Changing a nanobody against a WYL domain-containing protein

The target is a WYL domain-containing protein from Pseudoclavibacter: MTTTSGTQRCPEWCVALHLDADETLHYSLSREVSVVSRRPDHESPGGRQHAFAVDPLVLVQHQEAHERVSWLALLLHGGPVLDITVDSARRLAASLLESCGPDPGSR

The starting nanobody is: DVQLVESGGGLVQPGGSLRLSCAASGRTSGLLGMGWFRQAPGKEREFIGAINILLNRPYYALSEKGRFTISRDNSKNTLYLQMNSLRPEDTAVYYCAARVYDKETKEFKDYWGQGTLVTVSS

This is the structural model for those sequences.
């Protein structure tokens, strides 16, 4: 496949429809993380009647063509719930691990 | 095994407007994006713009001057191109394209419509 000069600045993770053309948006394949979620229940006395669901949290990296930073969109139920820089996403991941503490099976 | 059918092409006077449609059918699981291209006689195929399906975000060629708008309806799998302030230089065959990712083979496949002719002439 031959790329044309002046239009090839695509990050390796980009899967956007390029076809040897200028474009202004790069985006990745999606990644799904299955999460077990608790539905909000503001009226449940003692917390006995929680509904649980397995939901796909969908991650898509994206970047406008002339930006120097890329973003990670987190989508739930077909809509974005968070859209943060990749650097922020890395900090969030580290903080999530710290919040969960050591894996019980590793110690 | 995705089929794309364009419609809405035709003859229009300079300064006029036209809306093209592209309906996608068949095995559309894994659809990543849809876009519009055009090819004028004697020229190479030119990217106009596309939309990312998950983000629902249109994007356009850097050369695009803002006369064209891409949208997709809420029922999904139908792409539109609204063309305004048309000029004779916009005369071309307009093509719809779609990119699909097959998770099993880990390969991308691009599908093209048959094209719809837009003629801008007095």
């Amino acid at each position: 496949m031959t790329t044309t000069s002046g239009t090839q600045r695509c990050p390796e993770w980009c899967v956007a429809l390029h076809l040897d053309a200028d474009e202004t948006l790069h985006y990745s394949l999606s990644r799904e993380v299955s999460v077990v979620s608790r539905r909000p229940d503001h009226e449940s006395p003692g917390g006995r009647q929680h509904a649980f669901a397995v939901d796909p949290l969908v991650l898509v990296q994206h970047q406008e063509a002339h930006e120097r930073v890329s973003w990670l969109a987190l989508l739930l139920h077909g809509g974005p719930v968070l859209d943060i820089t990749v650097d922020s996403a890395r900090r969030l991941a580290a903080s999530l691990l710290e919040s969960c503490g050591p894996d019980p099976g590793s110690r | 095994d995705v089929q794309l059918v364009e419609s809405g092409g035709g003859l229009v006077q300079p300064g006029g407007s036209l809306r093209l449609s592209c309906a996608a059918s068949g095995r559309t699981s894994g659809l990543l994006g849809m876009g519009w291209f055009r090819q004028a006689p004697g020229k190479e195929r030119e990217f106009i713009g596309a939309i990312n399906i998950l983000l629902n975000r249109p994007y356009y060629a850097l050369s695009e001057k803002g006369r064209f708008t891409i949208s997709r309806d809420n029922s999904k799998n139908t792409l539109y191109l609204q063309m305004n302030s048309l000029r004779p230089e916009d005369t071309a065959v307009y093509y719809c394209a779609a990119r699909v990712y097959d998770k099993e083979t880990k390969e991308f496949k691009d599908y093209w419509g048959q094209g719809t002719l837009v003629t801008v002439s007095s």

All structures and binding changes here are computed rather than measured, and reflect how a predictive model judges each variant's interface.

The first mutant, D110Y in the binder's CDR3, comes out behind the starting design in the prediction. The aspartate only grazes target L17, whereas the tyrosine rests against it. That added hydrophobic contact does not explain the loss, and the starting design remains the parent.

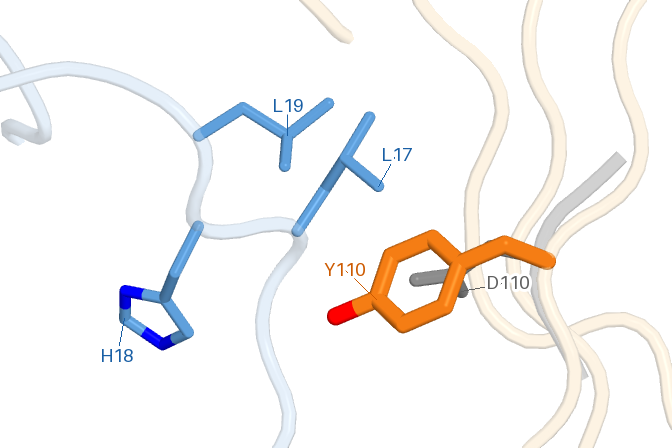
D110Y near target L17, H18 and L19, with the old side chain gray, the new one orange and target residues blue. Throughout, dashed lines are the polar contacts of just the one model drawn; the text counts only contacts that most of the models share.

F108L, also in CDR3, is predicted to stabilize the complex. Phenylalanine touches target V15 and L29, while leucine keeps only V15. A smaller hydrophobic side chain may fit more comfortably against this loop surface. The mutant becomes the parent.

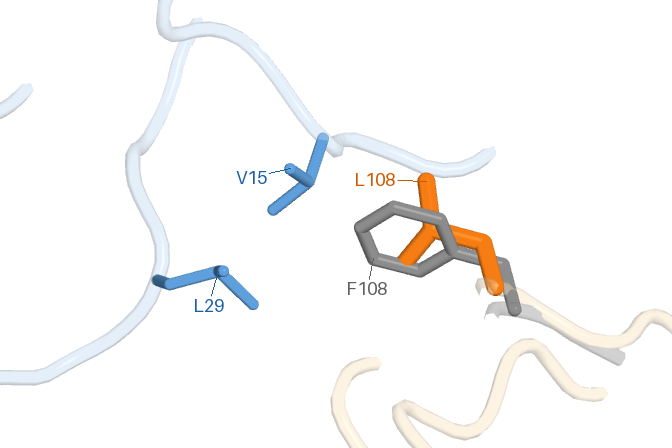
F108L beside target V15 and L29.

For G35M in CDR1, the predicted effect is negative. Methionine makes fuller contact with target L17 than glycine does, but binder Y59 loses its hydrogen bond to that residue's backbone, and binder F47 and R57 lose packing against target H18 and L25. Despite gains elsewhere, the bulk seems to unsettle its neighbors, and the change is dropped.

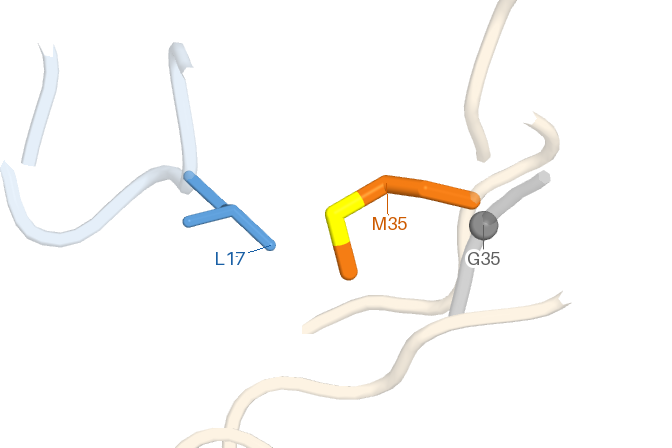
G35M next to target L17.

Combining N52D in CDR2 with Y101R and L108D in CDR3 gives a large predicted loss. In the parent, these positions meet target Y27, L29 and V15, respectively, but the mutant cannot be placed reliably on the target. Putting charges against aromatic and aliphatic side chains is a plausible cause, though no single change can be blamed.

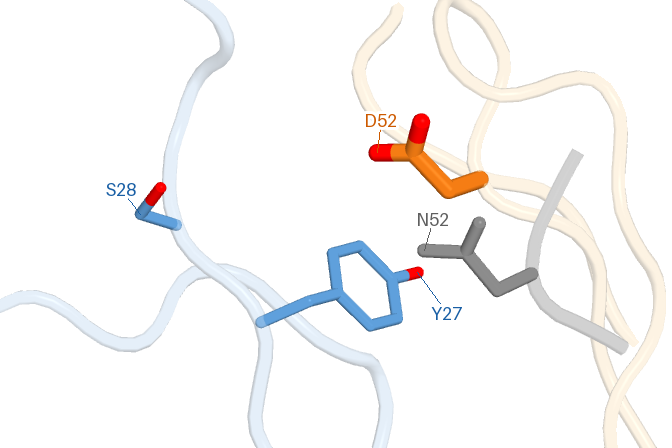
N52D with target Y27 and S28.

Y101A is predicted to be harmless but no better, so the parent stays. Alanine gives up most of the tyrosine's contact with target L29. Binder K106 now lies against that leucine, and binder Y59 gains a hydrogen bond to target Y27, which may compensate.

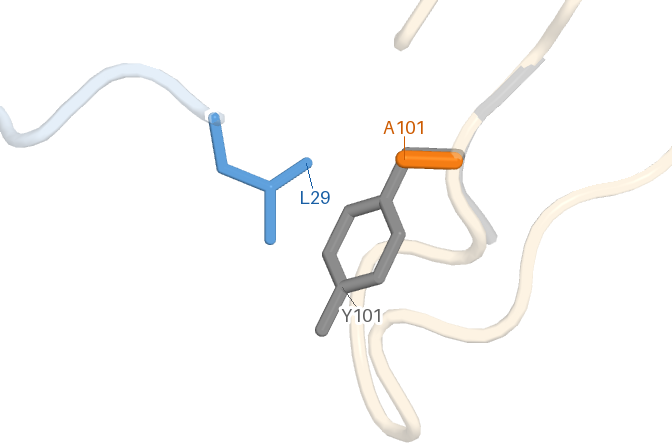
Y101A beside target L29.

A97S, at the base of CDR3, leaves the prediction essentially unchanged and is not kept. Both small side chains merely brush target L17, so the added hydroxyl probably has little to act on.

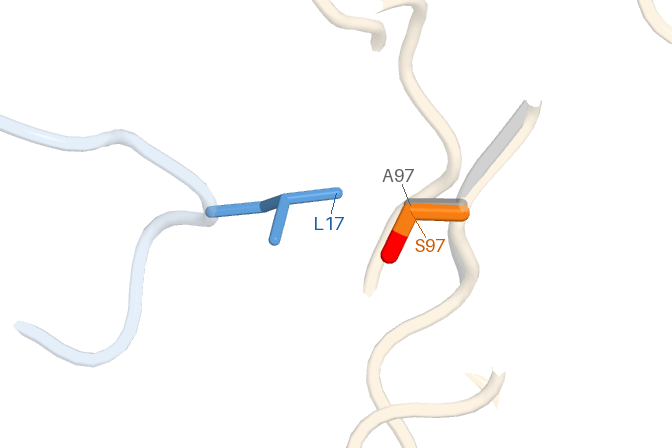
A97S near target L17.

L55N in CDR2 is predicted to destabilize the complex severely. Leucine sits against H62 on a target strand, and with asparagine no dependable binding arrangement emerges. Because the two side chains are similar in size, this single change suggests that the position needs hydrophobic character. Leucine stays.

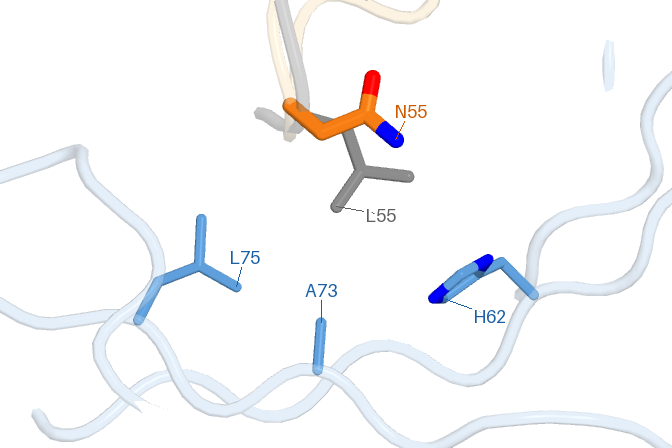
L55N, overlaid on the parent's pose, with target H62, A73 and L75.

The mutant carrying L31I, N52F and R99L, one change in each CDR, comes out far behind in the prediction. Its placement is too uncertain to read contacts from. In the parent, L31 has no consistent partner, N52 touches target Y27, and R99 lies along target L17 while hydrogen bonding to the neighboring backbone. Leucine cannot make such side-chain bonds, which may contribute. The set is discarded.

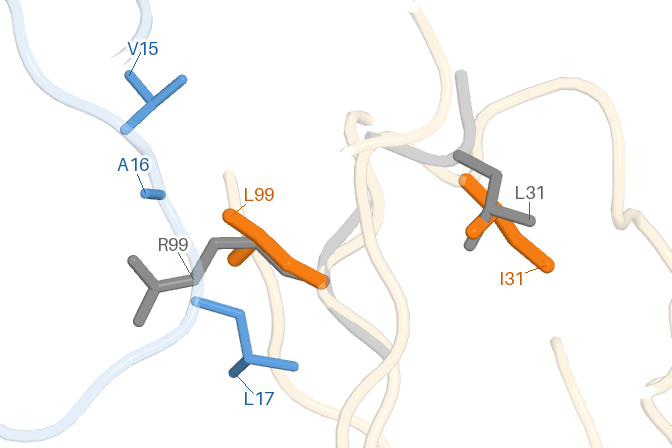
R99L and L31I, overlaid on the parent's pose, with target V15, A16 and L17.

Joining L31I and N52F with D110Y has a positive predicted effect, and all three enter the parent. Binder I31 still has no regular contact. Where asparagine met only target Y27, F52 spans L25, Y27 and V60, a hydrophobic strand surface suited to an aromatic ring. Binder Y110 reaches target L17 and L19 and bonds to the H18 backbone, while binder L54 gains target V60 and L75.

Since D110Y alone was unfavorable earlier, F52 is a likely contributor, although it is not isolated. The contrast with the preceding mutant also casts suspicion on R99L.

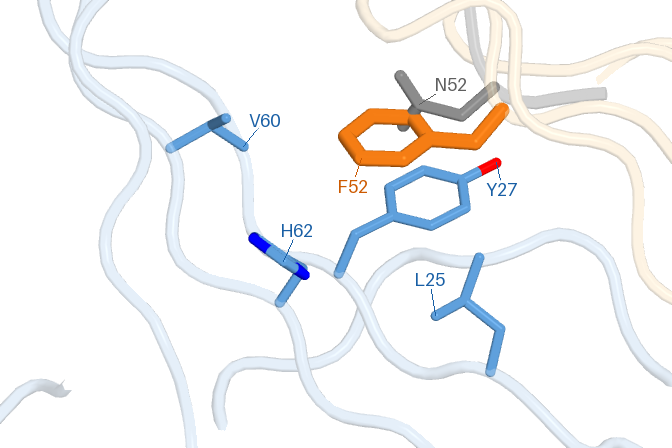
N52F among target L25, Y27, V60 and H62.

Together, G33E in CDR1 and L108I and Y110D in CDR3 are predicted to be harmful. Glutamate replaces glycine's faint contacts with hydrogen bonds to target Y27 and the L17 backbone, and isoleucine still meets target V15. However, aspartate loses the tyrosine's contacts, and binder F47 and A50 let go of target L17. The new bonds may not repay the cost of burying a charge and disturbing that packing, and the parent is retained.

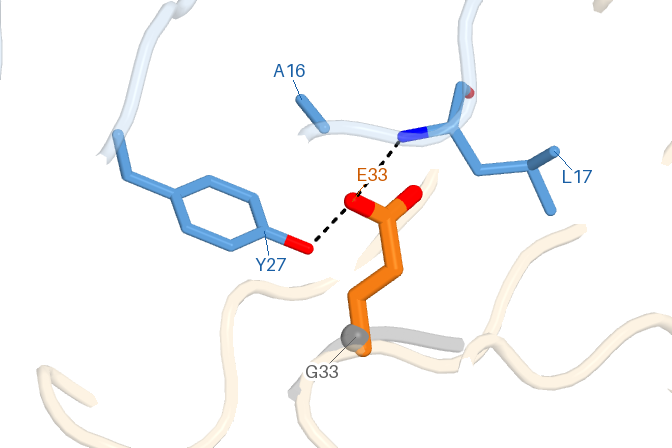
G33E with target A16, L17 and Y27.

L54A in CDR2 brings a predicted loss and is dropped. Leucine covers V58, V60 and L75 on the target's strands, while alanine scarcely reaches the latter two. A methyl group is probably too short to cover this hydrophobic patch.

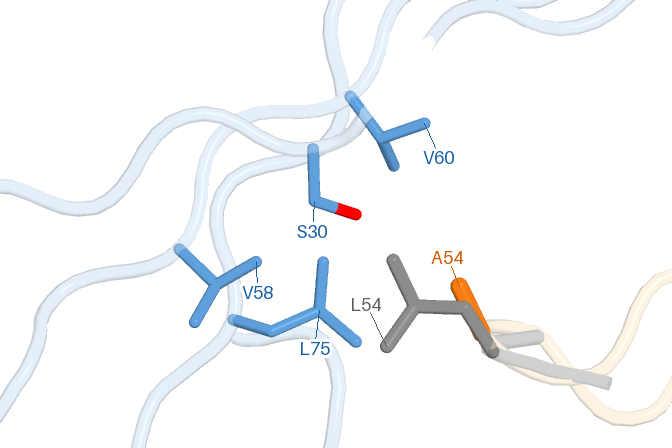
L54A facing target S30, V58, V60 and L75.

With G33E, L54V and R99I, the predicted effect is strongly negative. Binder E33 bonds to target Y27, V54 keeps target V60 but trades V58 and L75 for S30, and I99 touches target L17 as arginine did. The whole binder shifts, however, and its F37, F47 and A50 all lose target L17. Opening that hydrophobic cluster may account for the result, and none of the changes is kept.

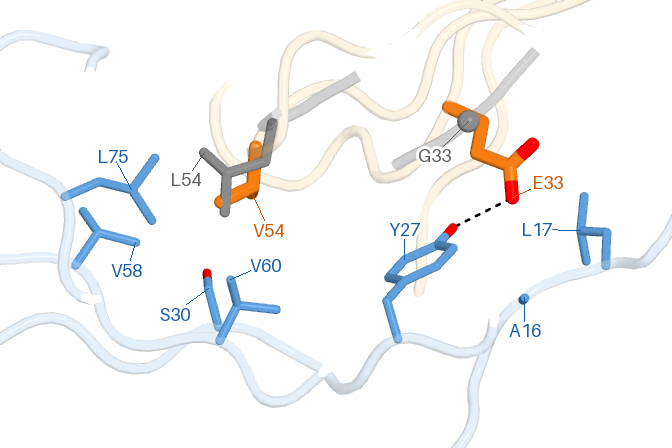
L54V and G33E with target L17, Y27, S30, V58, V60 and L75.

A50T and L55F in CDR2, made with L108F in CDR3, fall far behind the parent in the prediction. The parent's A50 contacts target L17, its L55 fits against target H62, A73 and L75, and its L108 meets target V15. No trustworthy complex is found for the mutant. Every replacement is larger, so crowding is possible, though the starting design accommodates F108.

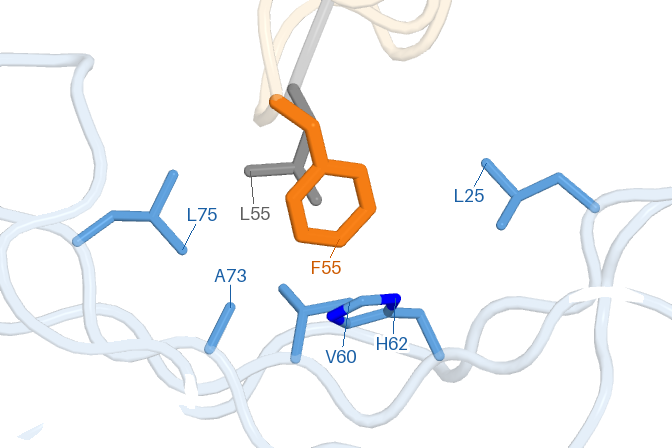
L55F near target L25, V60, H62, A73 and L75.

I51M in CDR2, with V100R and Y110N in CDR3, yields a predicted gain and becomes the parent. Position 51 only skims target Y27 before and after, position 100 has no persistent contact either way, and N110 gives up the tyrosine's interactions for a light touch on target L17. Elsewhere, binder L32 gains a backbone hydrogen bond to target Y27, and framework F47 and A61 gain target L19 and D22, respectively. The benefit may therefore be indirect, since the changed residues' own contacts do not explain it.

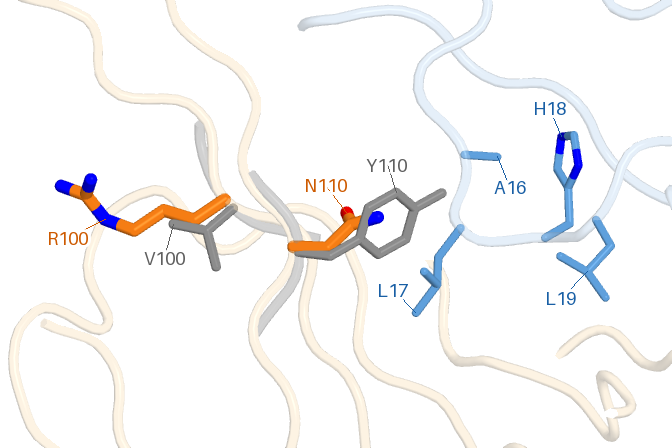
Y110N and V100R with target A16, L17, H18 and L19.

R99Q in CDR3 is predicted to destabilize the complex. Arginine lies against target V15 and L17, whereas glutamine offers a hydrogen bond to the V15 backbone. Binder L32 also loses its contacts with target V15, Y27 and L29. Arginine's long side chain may help organize this region, and it is retained.

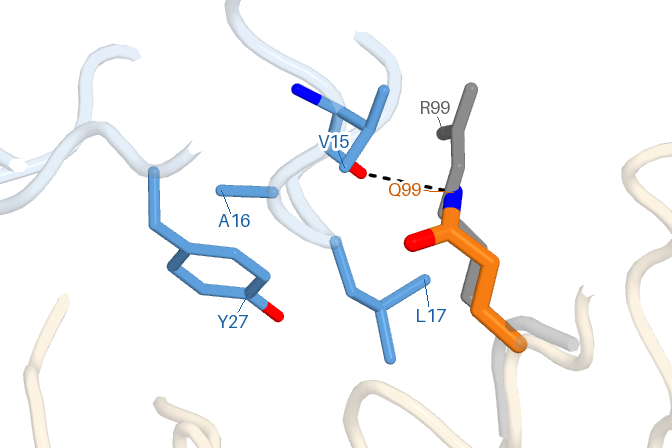
R99Q beside target V15, A16, L17 and Y27.

M51I, F52D and I53V, all in CDR2, produce a large predicted loss. Positions 51 and 53 have little or no target contact in either form. Aspartate at 52 keeps target Y27 but loses L25 and V60, and binder A50 and L54 lose target L17 and L75, respectively. Replacing a ring with a short, charged group on a hydrophobic surface is the likeliest cause, though the other changes may contribute.

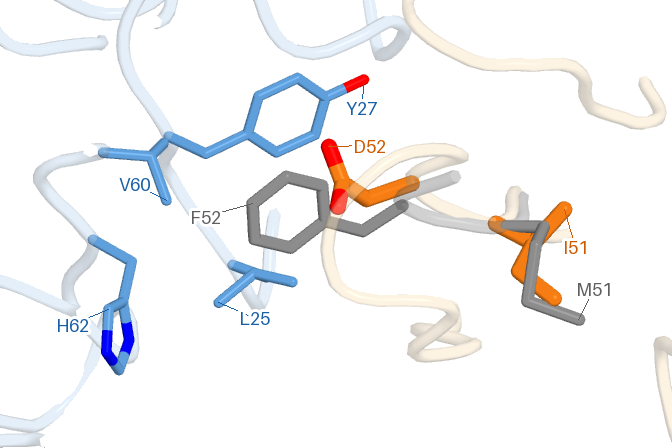
F52D and M51I with target L25, Y27, V60 and H62.

The best design carries L31I, I51M, N52F, V100R, F108L and D110N. It comes out far ahead of the start in the prediction, with a confidently modelled interface.

Its sequence is: DVQLVESGGGLVQPGGSLRLSCAASGRTSGILGMGWFRQAPGKEREFIGAMFILLNRPYYALSEKGRFTISRDNSKNTLYLQMNSLRPEDTAVYYCAARRYDKETKELKNYWGQGTLVTVSS

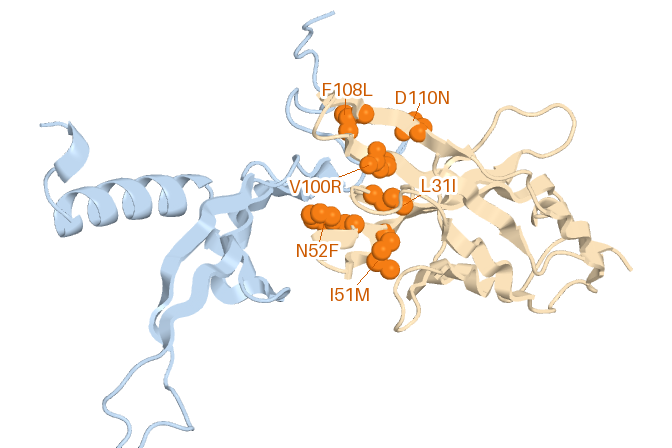
The final complex, with the target pale blue, the binder pale orange and side chains that differ from the start as orange spheres.

The predictions favor a binder that covers the target's strands with hydrophobic CDR2 side chains: an aromatic ring at 52 over target L25, Y27 and V60, leucine at 54 over V58, V60 and L75, and leucine at 55 against H62, A73 and L75. Polar contacts accompany this patch, including a salt bridge from binder R57 to target E64 and a hydrogen bond from binder Y59 to the target L17 backbone, though neither binder position is varied here.

Along the target loop from V15 to L19, the predictions favor keeping binder F37, F47, A50 and R99 gathered around L17, with leucine at binder position 108 against V15. Binder positions 97 and 101 tolerate small side chains, and 110 need not be aromatic. They disfavor shortening 54, making 55 polar, filling 35 with methionine or replacing R99, and every combination with an acidic residue at 33 or 52 fares poorly. Against this target, a new contact is generally not predicted to help when it comes at the expense of the interactions around L17.